# Shaping a nanobody interface against an HTH cro/C1-type domain-containing protein

Target, an HTH cro/C1-type domain-containing protein: MDISEDTFIVNLGIHVRQIREKKGLSQQDLADDCGITQNQVGRIERAEINTTVKTLVRIANALDVEPKELLDFPLK

Starting binder, a 123-residue nanobody: QVQLQESGGGLVQPGGSLRLSCAASGFDIDDYVIGWVRQAPGEGREWVSAIYGSGGITYYADSVKGRFTIARDNVKNTLYLLMDSLKSDDTAVYYCARDKYFFSDNPDEADYWGQGTQVTVSS

Predicted starting complex, target first:
């Protein structure tokens, strides 16, 4: 299977937003819990940056999910 | 409520050009995967092109690469498909569609659809 890097980054950002909204958190709420800026949360969710594994761990902790749940989206 | 309204279809000769428009309401088109799905007579639906995010990450089906261009106007909240070098194989109903995730080949999972606009390429 040959997974598109751009598609992966887009779906990751969408999936982070989906989990955040389901838990009733604003972008600012998630940013505060992660120790990053609201602008950085927004850029991750809109796929404007290729974020780091360390940041994904921070996001998973802030959202109270396992890191693998952040990757539970369609692959193409 | 989410609404998608297509326009700009019509009859065109092979080699011709056409611009489709999709007026979106009820959401900001920068926040979702939005694009164009087509269905030829007797065939399944296929994503033609899609776009996501303020950075404008795009997808094009292999059959339209280099001939079609997806674009949007965030002020008008409107999506466009610029179709050049049209072929008879491009004859289809074209739908504007919004999706949860960025897919390349499964349009049936889209959340919202417009009514469609007919594009016919014939001499």
């Amino acid at each position: 299977m040959d997974i598109s890097e751009d598609t992966f980054i887009v779906n990751l950002g969408i999936h982070v937003r989906q989990i955040r909204e389901k838990k009733g958190l604003s972008q600012q709420d998630l940013a505060d819990d992660c120790g990053i800026t609201q602008n950085q949360v927004g850029r991750i969710e809109r796929a404007e940056i290729n974020t780091t594994v360390k940041t994904l761990v921070r996001i998973a902790n802030a959202l109270d999910v396992e890191p693998k749940e952040l990757l539970d989206f369609p692959l193409k | 409520q989410v609404q998608l309204q297509e326009s700009g279809g019509g009859l065109v000769q092979p080699g011709g050009s056409l611009r489709l428009s999709c007026a979106a309401s009820g959401f900001d088109i920068d926040d979702y995967v939005i694009g164009w799905v087509r269905q030829a007579p007797g065939e399944g639906r296929e994503w033609v092109s899609a776009i996501y995010g303020s950075g404008g990450i795009t997808y094009y089906a292999d059959s339209v690469k280099g001939r079609f261009t997806i674009a949007r106007d965030n002020v008008k909240n409107t999506l466009y498909l610029l179709m050049d070098s049209l072929k008879s194989d491009d004859t289809a109903v074209y739908y504007c569609a919004r999706d949860k995730y960025f897919f390349s080949d499964n349009p049936d999972e889209a959340d919202y659809w417009g009514q469609g606009t007919q594009v016919t390429v014939s001499s």

The site centers on the target helix running from Asp6 to Glu21, flanked by a patch around Arg46 and by the C-terminal loop around Pro74. In the starting binder, CDR1 meets target Arg17, CDR2 lies over target Val10 and the Arg46 patch, and CDR3 sets its Tyr101 and Phe102 against the helix. Numbering is sequential along each chain and follows no antibody scheme.

All structures and outcomes here are computed predictions, and none is a laboratory measurement. Each variant carries several changes to the binder and is compared with the parent sequence, the best design up to that point.

## CDR3 and the neighboring CDR2 loop

The variant I34M, K100L, E109Y is predicted to be strongly beneficial. Binder Tyr109 rests against target Pro74, where glutamate had no lasting contact, and aromatic rings generally pair well with proline. Binder Leu100 only grazes target Ile14, as lysine did, and position 34 stays out of the interface.

The pose also shifts. Binder Tyr32 gains contacts with target Arg17 and Glu21, and binder Val33 with target Val10, while binder Tyr52 lets go of target Ile14, Glu45 and Arg46. The gain cannot be assigned to one change, and all three pass into the new parent sequence.

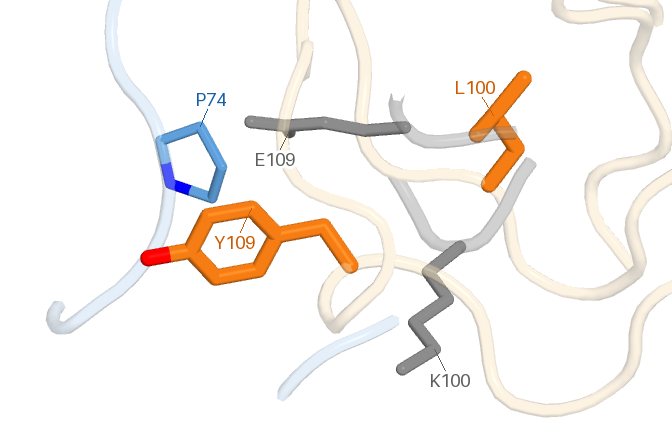
K100L and E109Y with target Pro74, showing old side chains in gray, new ones in orange and target residues in blue. These views use one predicted model apiece and draw its polar contacts as dashes; the description keeps to bonds found in a majority of the models.

Combining S54L, D99N and P107V is computed to be highly unfavorable, and no reliable pose emerges. In the parent, binder Asp99 lies against target Ile14, forms a salt bridge with Arg17 and hydrogen-bonds to Qln18 of the same helix. Asparagine keeps the shape but drops the charge, which may matter. Binder Ser54 had bonded to target Glu48 through its backbone, and binder Pro107 had no stable partner.

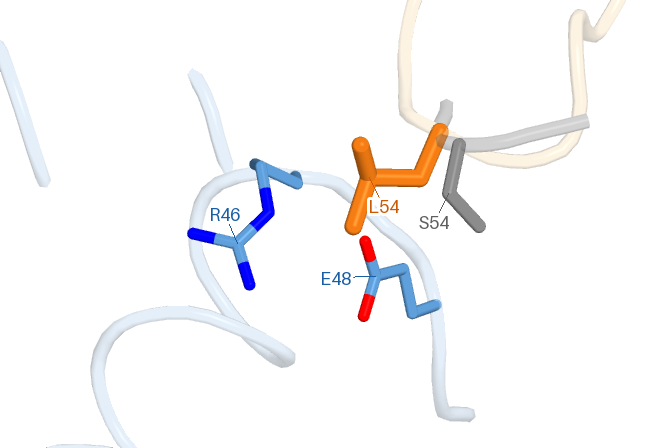
S54L beside target Arg46 and Glu48.

G55V, L100K and Y109E together are predicted to be strongly deleterious. The variant has no well-defined placement on the target. Two changes restore starting residues, removing the ring that met target Pro74. Binder Gly55 made no lasting contact, but valine allows fewer backbone conformations and could strain CDR2.

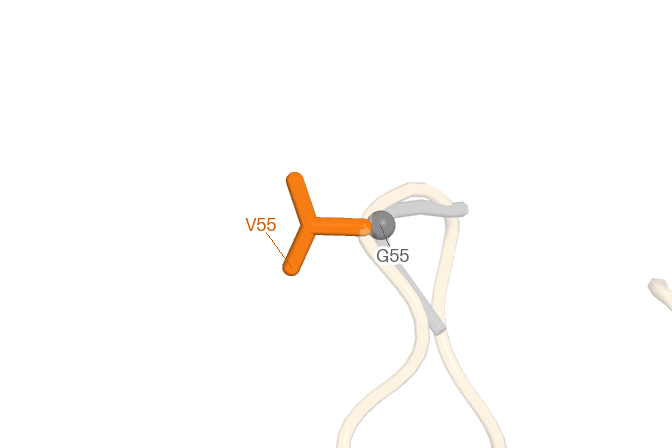
G55V laid onto the parent's pose, with no target residue near enough to draw.

The set D99F, F102L, S104K is computed to be very unfavorable. Binder Leu102 preserves the phenylalanine's contacts with target Thr7 and Val10 and its backbone hydrogen bond to target Asn11. Binder Phe99, however, keeps none of the aspartate's interactions, and Lys104 loses the serine's faint touch on target Pro74. The binder's Tyr32, Val33 and Tyr52 revert toward their starting contacts. Loss of the polar network at position 99 is a plausible cause, though it is not isolated.

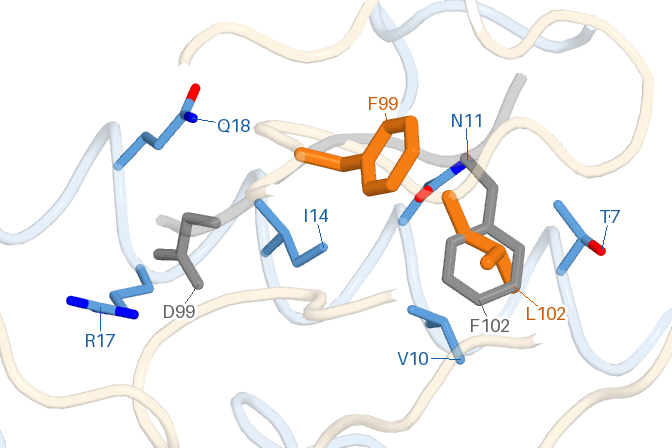
F102L and D99F with target Thr7, Val10, Asn11, Ile14, Arg17 and Gln18.

With D99L, F102V and Y109M, the prediction is strongly deleterious, and the binding geometry is unresolved. Leucine cannot reproduce the aspartate's polar bonds to target Arg17 and Gln18. The other changes take away the rings that covered target Thr7, Val10 and Pro74, so hydrophobic character alone appears insufficient across these positions.

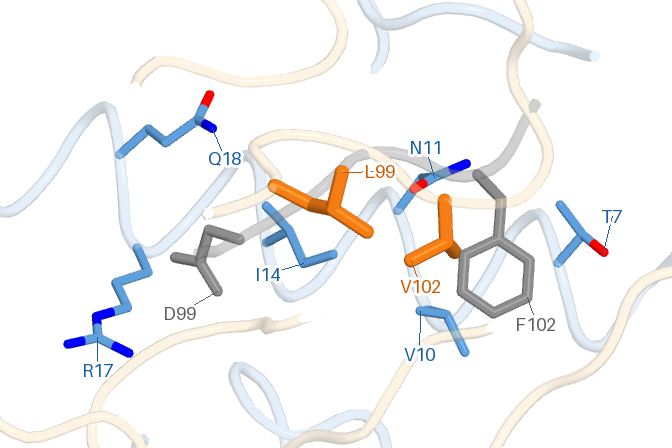
F102V and D99L along the target helix from Thr7 to Gln18.

The variant Y59R, R98L, Y101E is computed to be highly unfavorable. It yields no dependable complex, so the parent's contacts are the only guide. There, binder Tyr101 nestles among target Asn11, Ile14, His15, Phe73 and Pro74 and hydrogen-bonds to the histidine. Glutamate would bring a charge into this partly nonpolar pocket. The binder also gives up Tyr59, which touched target Thr7, and Arg98, which paired with target Glu21.

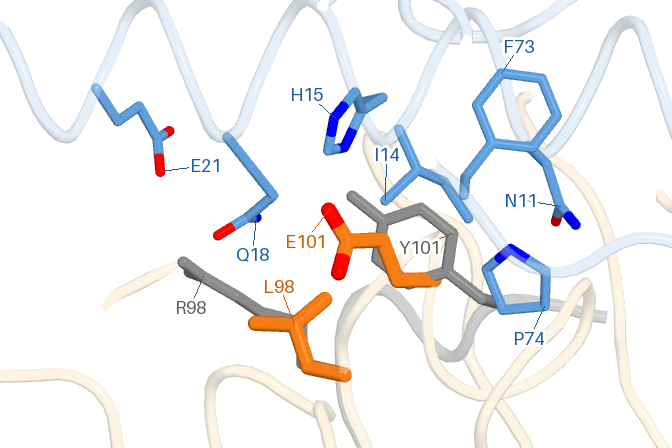
Y101E and R98L laid onto the parent's pose, near target residues including Ile14, His15, Glu21 and Phe73.

D99G, F102Y and S104L are predicted to be strongly deleterious as a group, leaving the pose uncertain. Glycine deletes the side chain that engaged target Arg17 and Gln18 and may loosen CDR3. Tyrosine adds a hydroxyl that may fit poorly near target Thr7 and Val10, while leucine adds bulk where serine just brushed target Pro74.

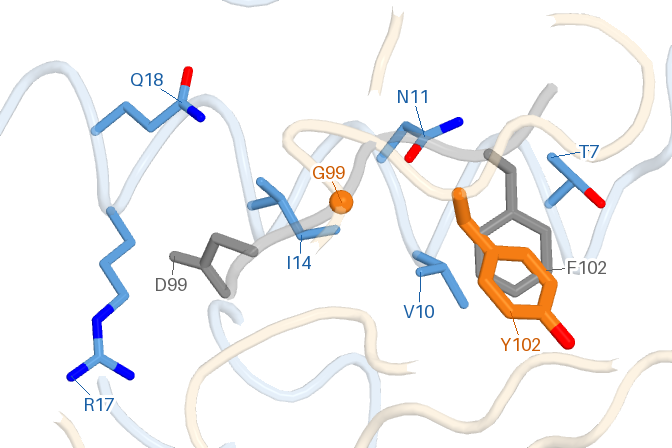
F102Y and D99G facing target Thr7, Val10, Asn11, Ile14, Arg17 and Gln18.

The combination D99S, L100H, Y101V is computed to be very unfavorable. No convincing pose is found. Serine cannot form the salt bridge to target Arg17, and valine has neither the reach of tyrosine nor its hydroxyl for target His15. Binder position 100 had only marginal contact, so the new histidine's part is unclear.

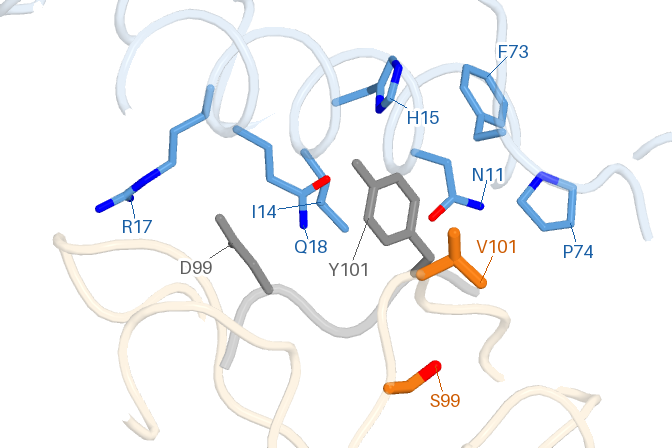
Y101V and D99S among target residues including Ile14, His15, Arg17, Gln18 and Phe73.

Introducing G53N, P107V and Y109D is predicted to be strongly deleterious. Binder Asp109 makes a backbone hydrogen bond to target Gln18 in place of the ring contact with target Pro74. Binder Asn53 loses the glycine's light contact with target Arg46 and Glu48, and binder position 107 remains unengaged.

Elsewhere, binder Tyr52 gains a hold on target Arg46, but the hydrogen bonds from binder Tyr32 and Ser54 disappear, as does the contact of binder Val33 with target Val10. The new interactions apparently do not repay these losses.

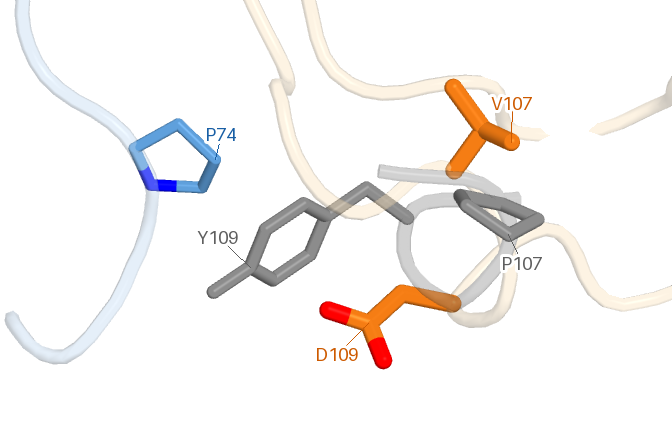
Y109D and P107V, shown with target Pro74.

## CDR1, CDR2 and the charged edge of the site

The variant Y32R, S54L, G55A is predicted to be beneficial. Binder Arg32 turns the tyrosine's hydrogen bond with target Glu21 into a salt bridge, although it also lies against the like-charged target Arg17. Binder Leu54 keeps the backbone bond to target Glu48 and adds packing against target Arg46, whose long aliphatic stem can suit a nonpolar neighbor. Binder Ala55 makes no stable contact.

The surrounding charges change partners. Binder Asp31 gains salt bridges to target Arg17 and Arg46, while binder Arg98 and Asp99 lose theirs, and the latter now sits near the like-charged target Glu21. All three changes enter the parent sequence, with their separate contributions unknown. Leucine is evidently acceptable at position 54 in this setting, which suggests that D99N or P107V caused the earlier loss involving S54L.

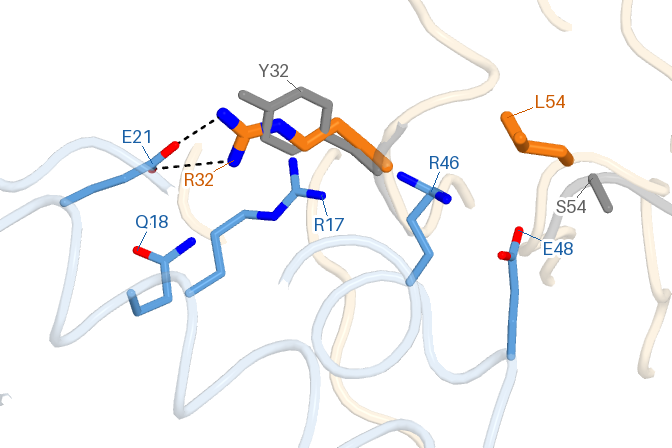
Y32R and S54L with target Arg17, Gln18, Glu21, Arg46 and Glu48.

## The helix face and its flanks

Against this parent, D99M, Y101T and Y109L are computed to be highly unfavorable. The binder can no longer be placed with confidence. Methionine removes the carboxylate that bonded to target Gln18, threonine is probably too short to fill the pocket beside target His15, and leucine offers target Pro74 no flat ring.

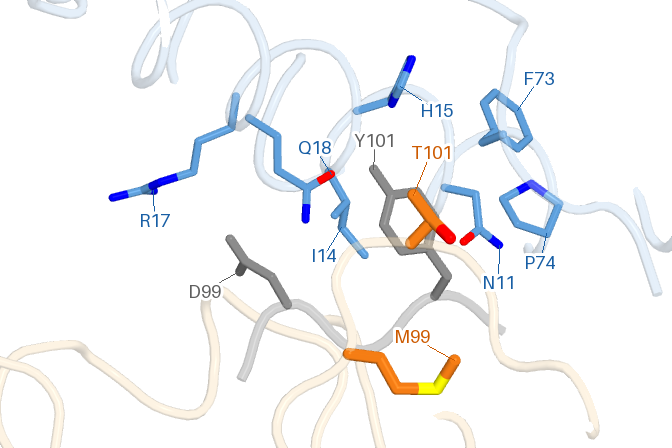
Y101T and D99M near target residues including Ile14, His15, Gln18 and Phe73.

R32Y, G53W and F102Y give a variant predicted to be strongly deleterious, with no settled pose. Restoring tyrosine at binder position 32 forfeits the salt bridge to target Glu21. Tryptophan may crowd target Arg46 and Glu48, which even glycine reached, and the added hydroxyl at binder position 102 may disturb the fit against target Thr7 and Val10.

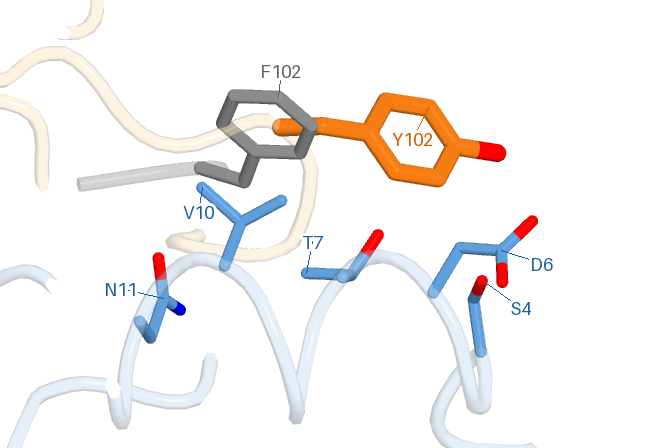
F102Y laid onto the parent's pose, with target Ser4, Asp6, Thr7, Val10 and Asn11.

The set G53R, Y101T, Y109V is computed to be very unfavorable. Its structure on the target is too uncertain to interpret. Arginine would put bulk and positive charge near target Arg46, while short, branched side chains replace the tyrosines that met target Pro74 in the parent.

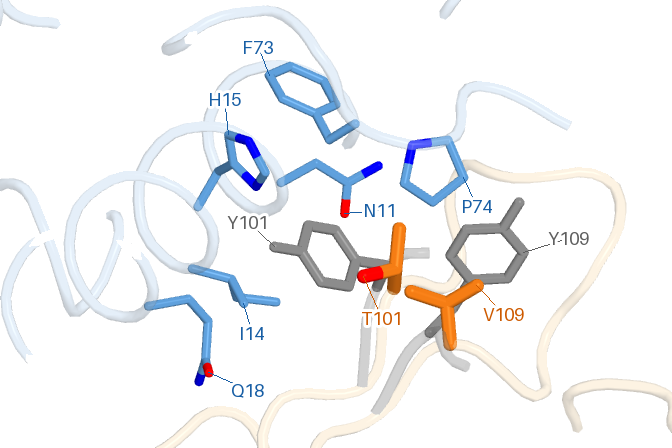
Y101T and Y109V overlaid on the parent's pose, with target Asn11, Ile14, His15, Gln18, Phe73 and Pro74.

Together, D31E, Y109R and D111E are predicted to be strongly deleterious, and no trustworthy pose results. In the parent, binder Asp31 bridges target Arg17 and Arg46, and binder Asp111 hydrogen-bonds to target Gln18. Glutamate keeps each charge but carries it farther out, perhaps spoiling the geometry. Replacing the ring on target Pro74 with arginine could equally explain the result.

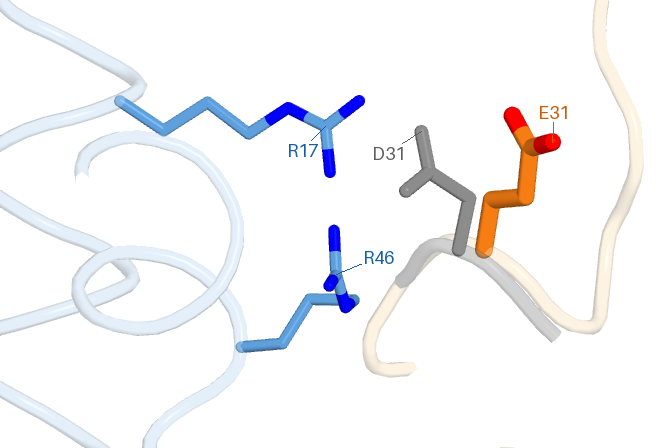
D31E with target Arg17 and Arg46.

For R98K, Y101H and D111H, the computed effect is highly unfavorable. The complex is poorly defined. Histidine at binder position 101 is aromatic but smaller and more polar than tyrosine, and may not span the pocket. D111H alters a partner of target Gln18, whereas binder Arg98 only skimmed target Glu21 in this parent.

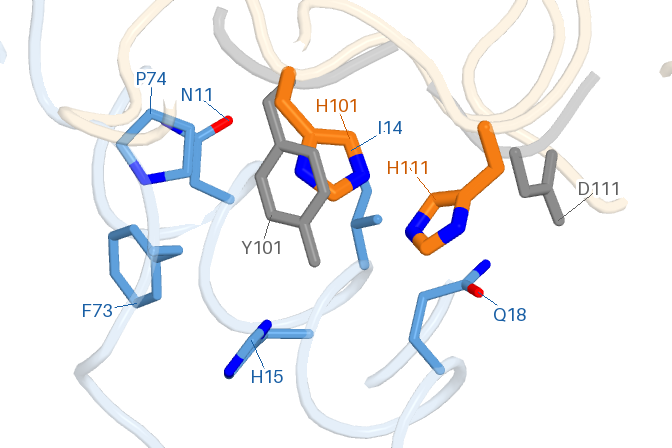
Y101H and D111H laid onto the parent's pose, near target residues including His15, Gln18 and Pro74.

The variant D30S, R32Y, G53L is predicted to be strongly deleterious. Binder Leu53 gains packing against target Arg46, which binder position 30 no longer reaches, and binder Tyr32 makes only glancing contact with target Arg17 and Glu21. Binder Asp99 recovers its salt bridge to target Arg17, but binder Asp31 loses its bridges and binder Val33 leaves target Val10. The added nonpolar contact seems a poor exchange for the charge network of CDR1.

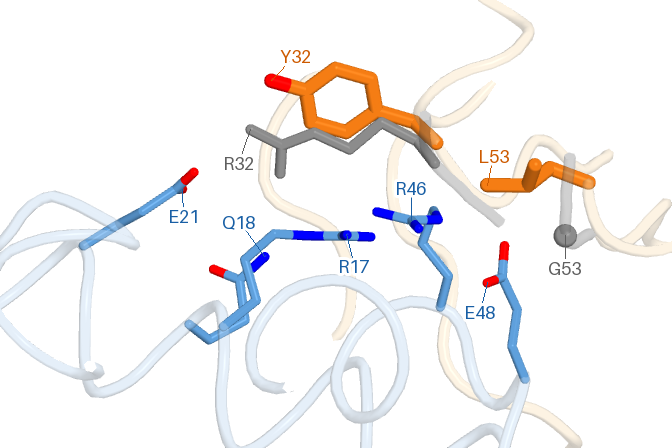
R32Y and G53L with target Arg17, Gln18, Glu21, Arg46 and Glu48.

Combining R32Q, D99T and Y101F is computed to be very unfavorable, with no credible pose. Phenylalanine retains the ring but lacks the hydroxyl for bonding to target His15. That group may be important, but the other changes remove charges facing target Glu21 and Gln18, so its value cannot be read separately.

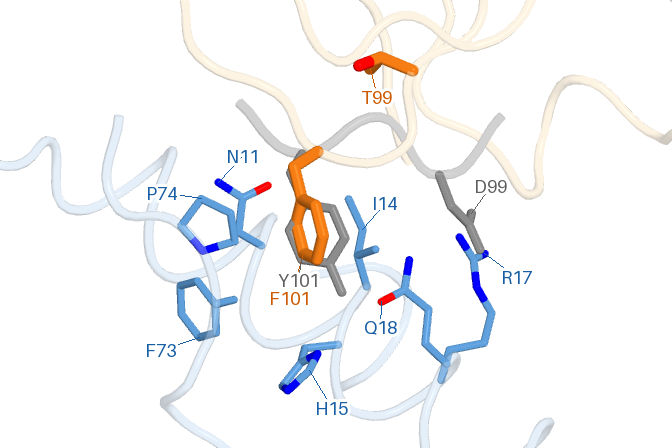
Y101F and D99T with target Asn11, Ile14, His15, Arg17, Gln18, Phe73 and Pro74.

Y101V, F102L and D111L are jointly predicted to be strongly deleterious. The binder finds no clear position. Its adjacent rings at 101 and 102 give way to smaller aliphatic groups, probably covering less of the helix, and its Leu111 cannot offer a side-chain hydrogen bond to target Gln18.

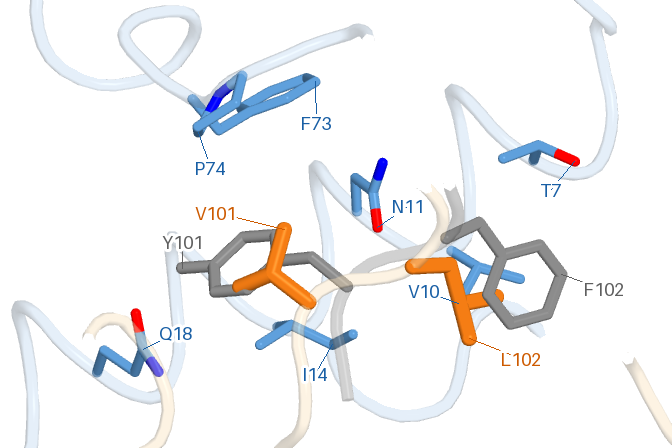
Y101V and F102L near target residues including Thr7, Val10, Ile14 and Phe73.

The combination D31T, Y101R, Y109V is computed to be highly unfavorable, and its pose is indeterminate. Threonine cannot form salt bridges with target Arg17 and Arg46. Arginine would bring a charge toward target Ile14 and Phe73, and valine presents less surface to target Pro74.

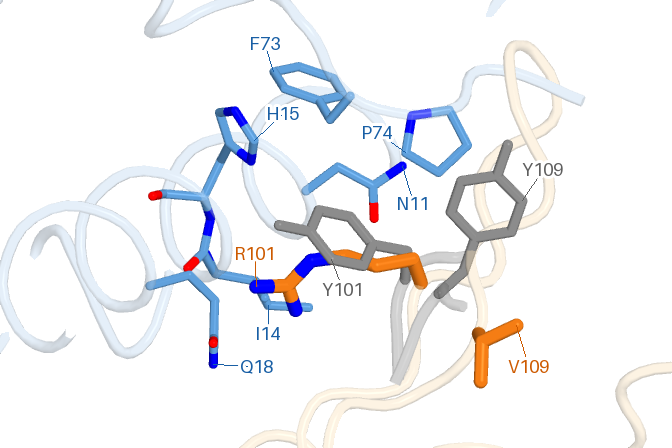
Y101R and Y109V overlaid on the parent's pose, near target residues including Ile14, His15, Phe73 and Pro74.

## The whole interface

The best design carries Y32R, I34M, S54L, G55A, K100L and E109Y. Together these changes are predicted to be strongly beneficial relative to the start, and the interface is modelled with moderate confidence.

Its sequence is: QVQLQESGGGLVQPGGSLRLSCAASGFDIDDRVMGWVRQAPGEGREWVSAIYGLAGITYYADSVKGRFTIARDNVKNTLYLLMDSLKSDDTAVYYCARDLYFFSDNPDYADYWGQGTQVTVSS

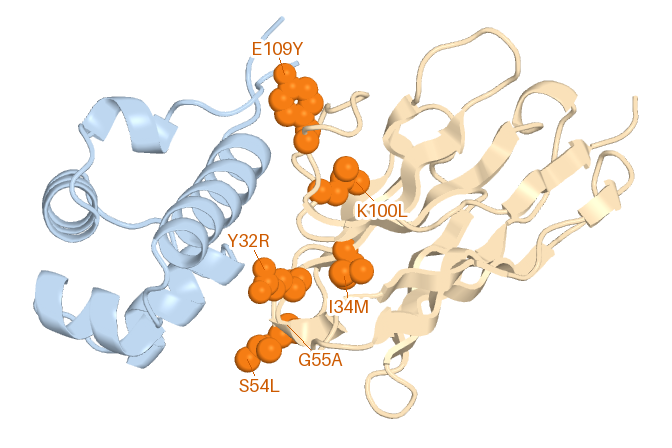
The final complex, with the target in pale blue, the binder in pale orange and side chains that differ from the start as orange spheres.

The predictions favor a binder that lays aromatic CDR3 side chains across the target's helix and C-terminal loop. Binder Tyr101 occupies the pocket around target Ile14, His15 and Phe73, and binder Phe102 covers target Thr7 and Val10. Binder Phe103 meets target Thr7 and Lys76, and binder Tyr109 rests on target Pro74. The binder's Val33 and Tyr52 add packing around target Val10, and its Leu54 lies against target Arg46.

Around this core, the predictions favor matched polar groups: aspartate at binder position 31 for target Arg17 and Arg46, arginine at 32 for target Glu21, tyrosine at 59 for target Asp6, and aspartates at 99 and 111 for target Gln18.

They disfavor variants that replace the binder's rings at 101, 102 or 109, substitute its Asp31, Asp99 or Asp111, or enlarge its Gly53, even where the replacement is chemically similar. Because every change was made alongside others, these preferences are inferences, best supported at binder Asp99, Tyr101 and Tyr109, where many different replacements accompany a large predicted loss.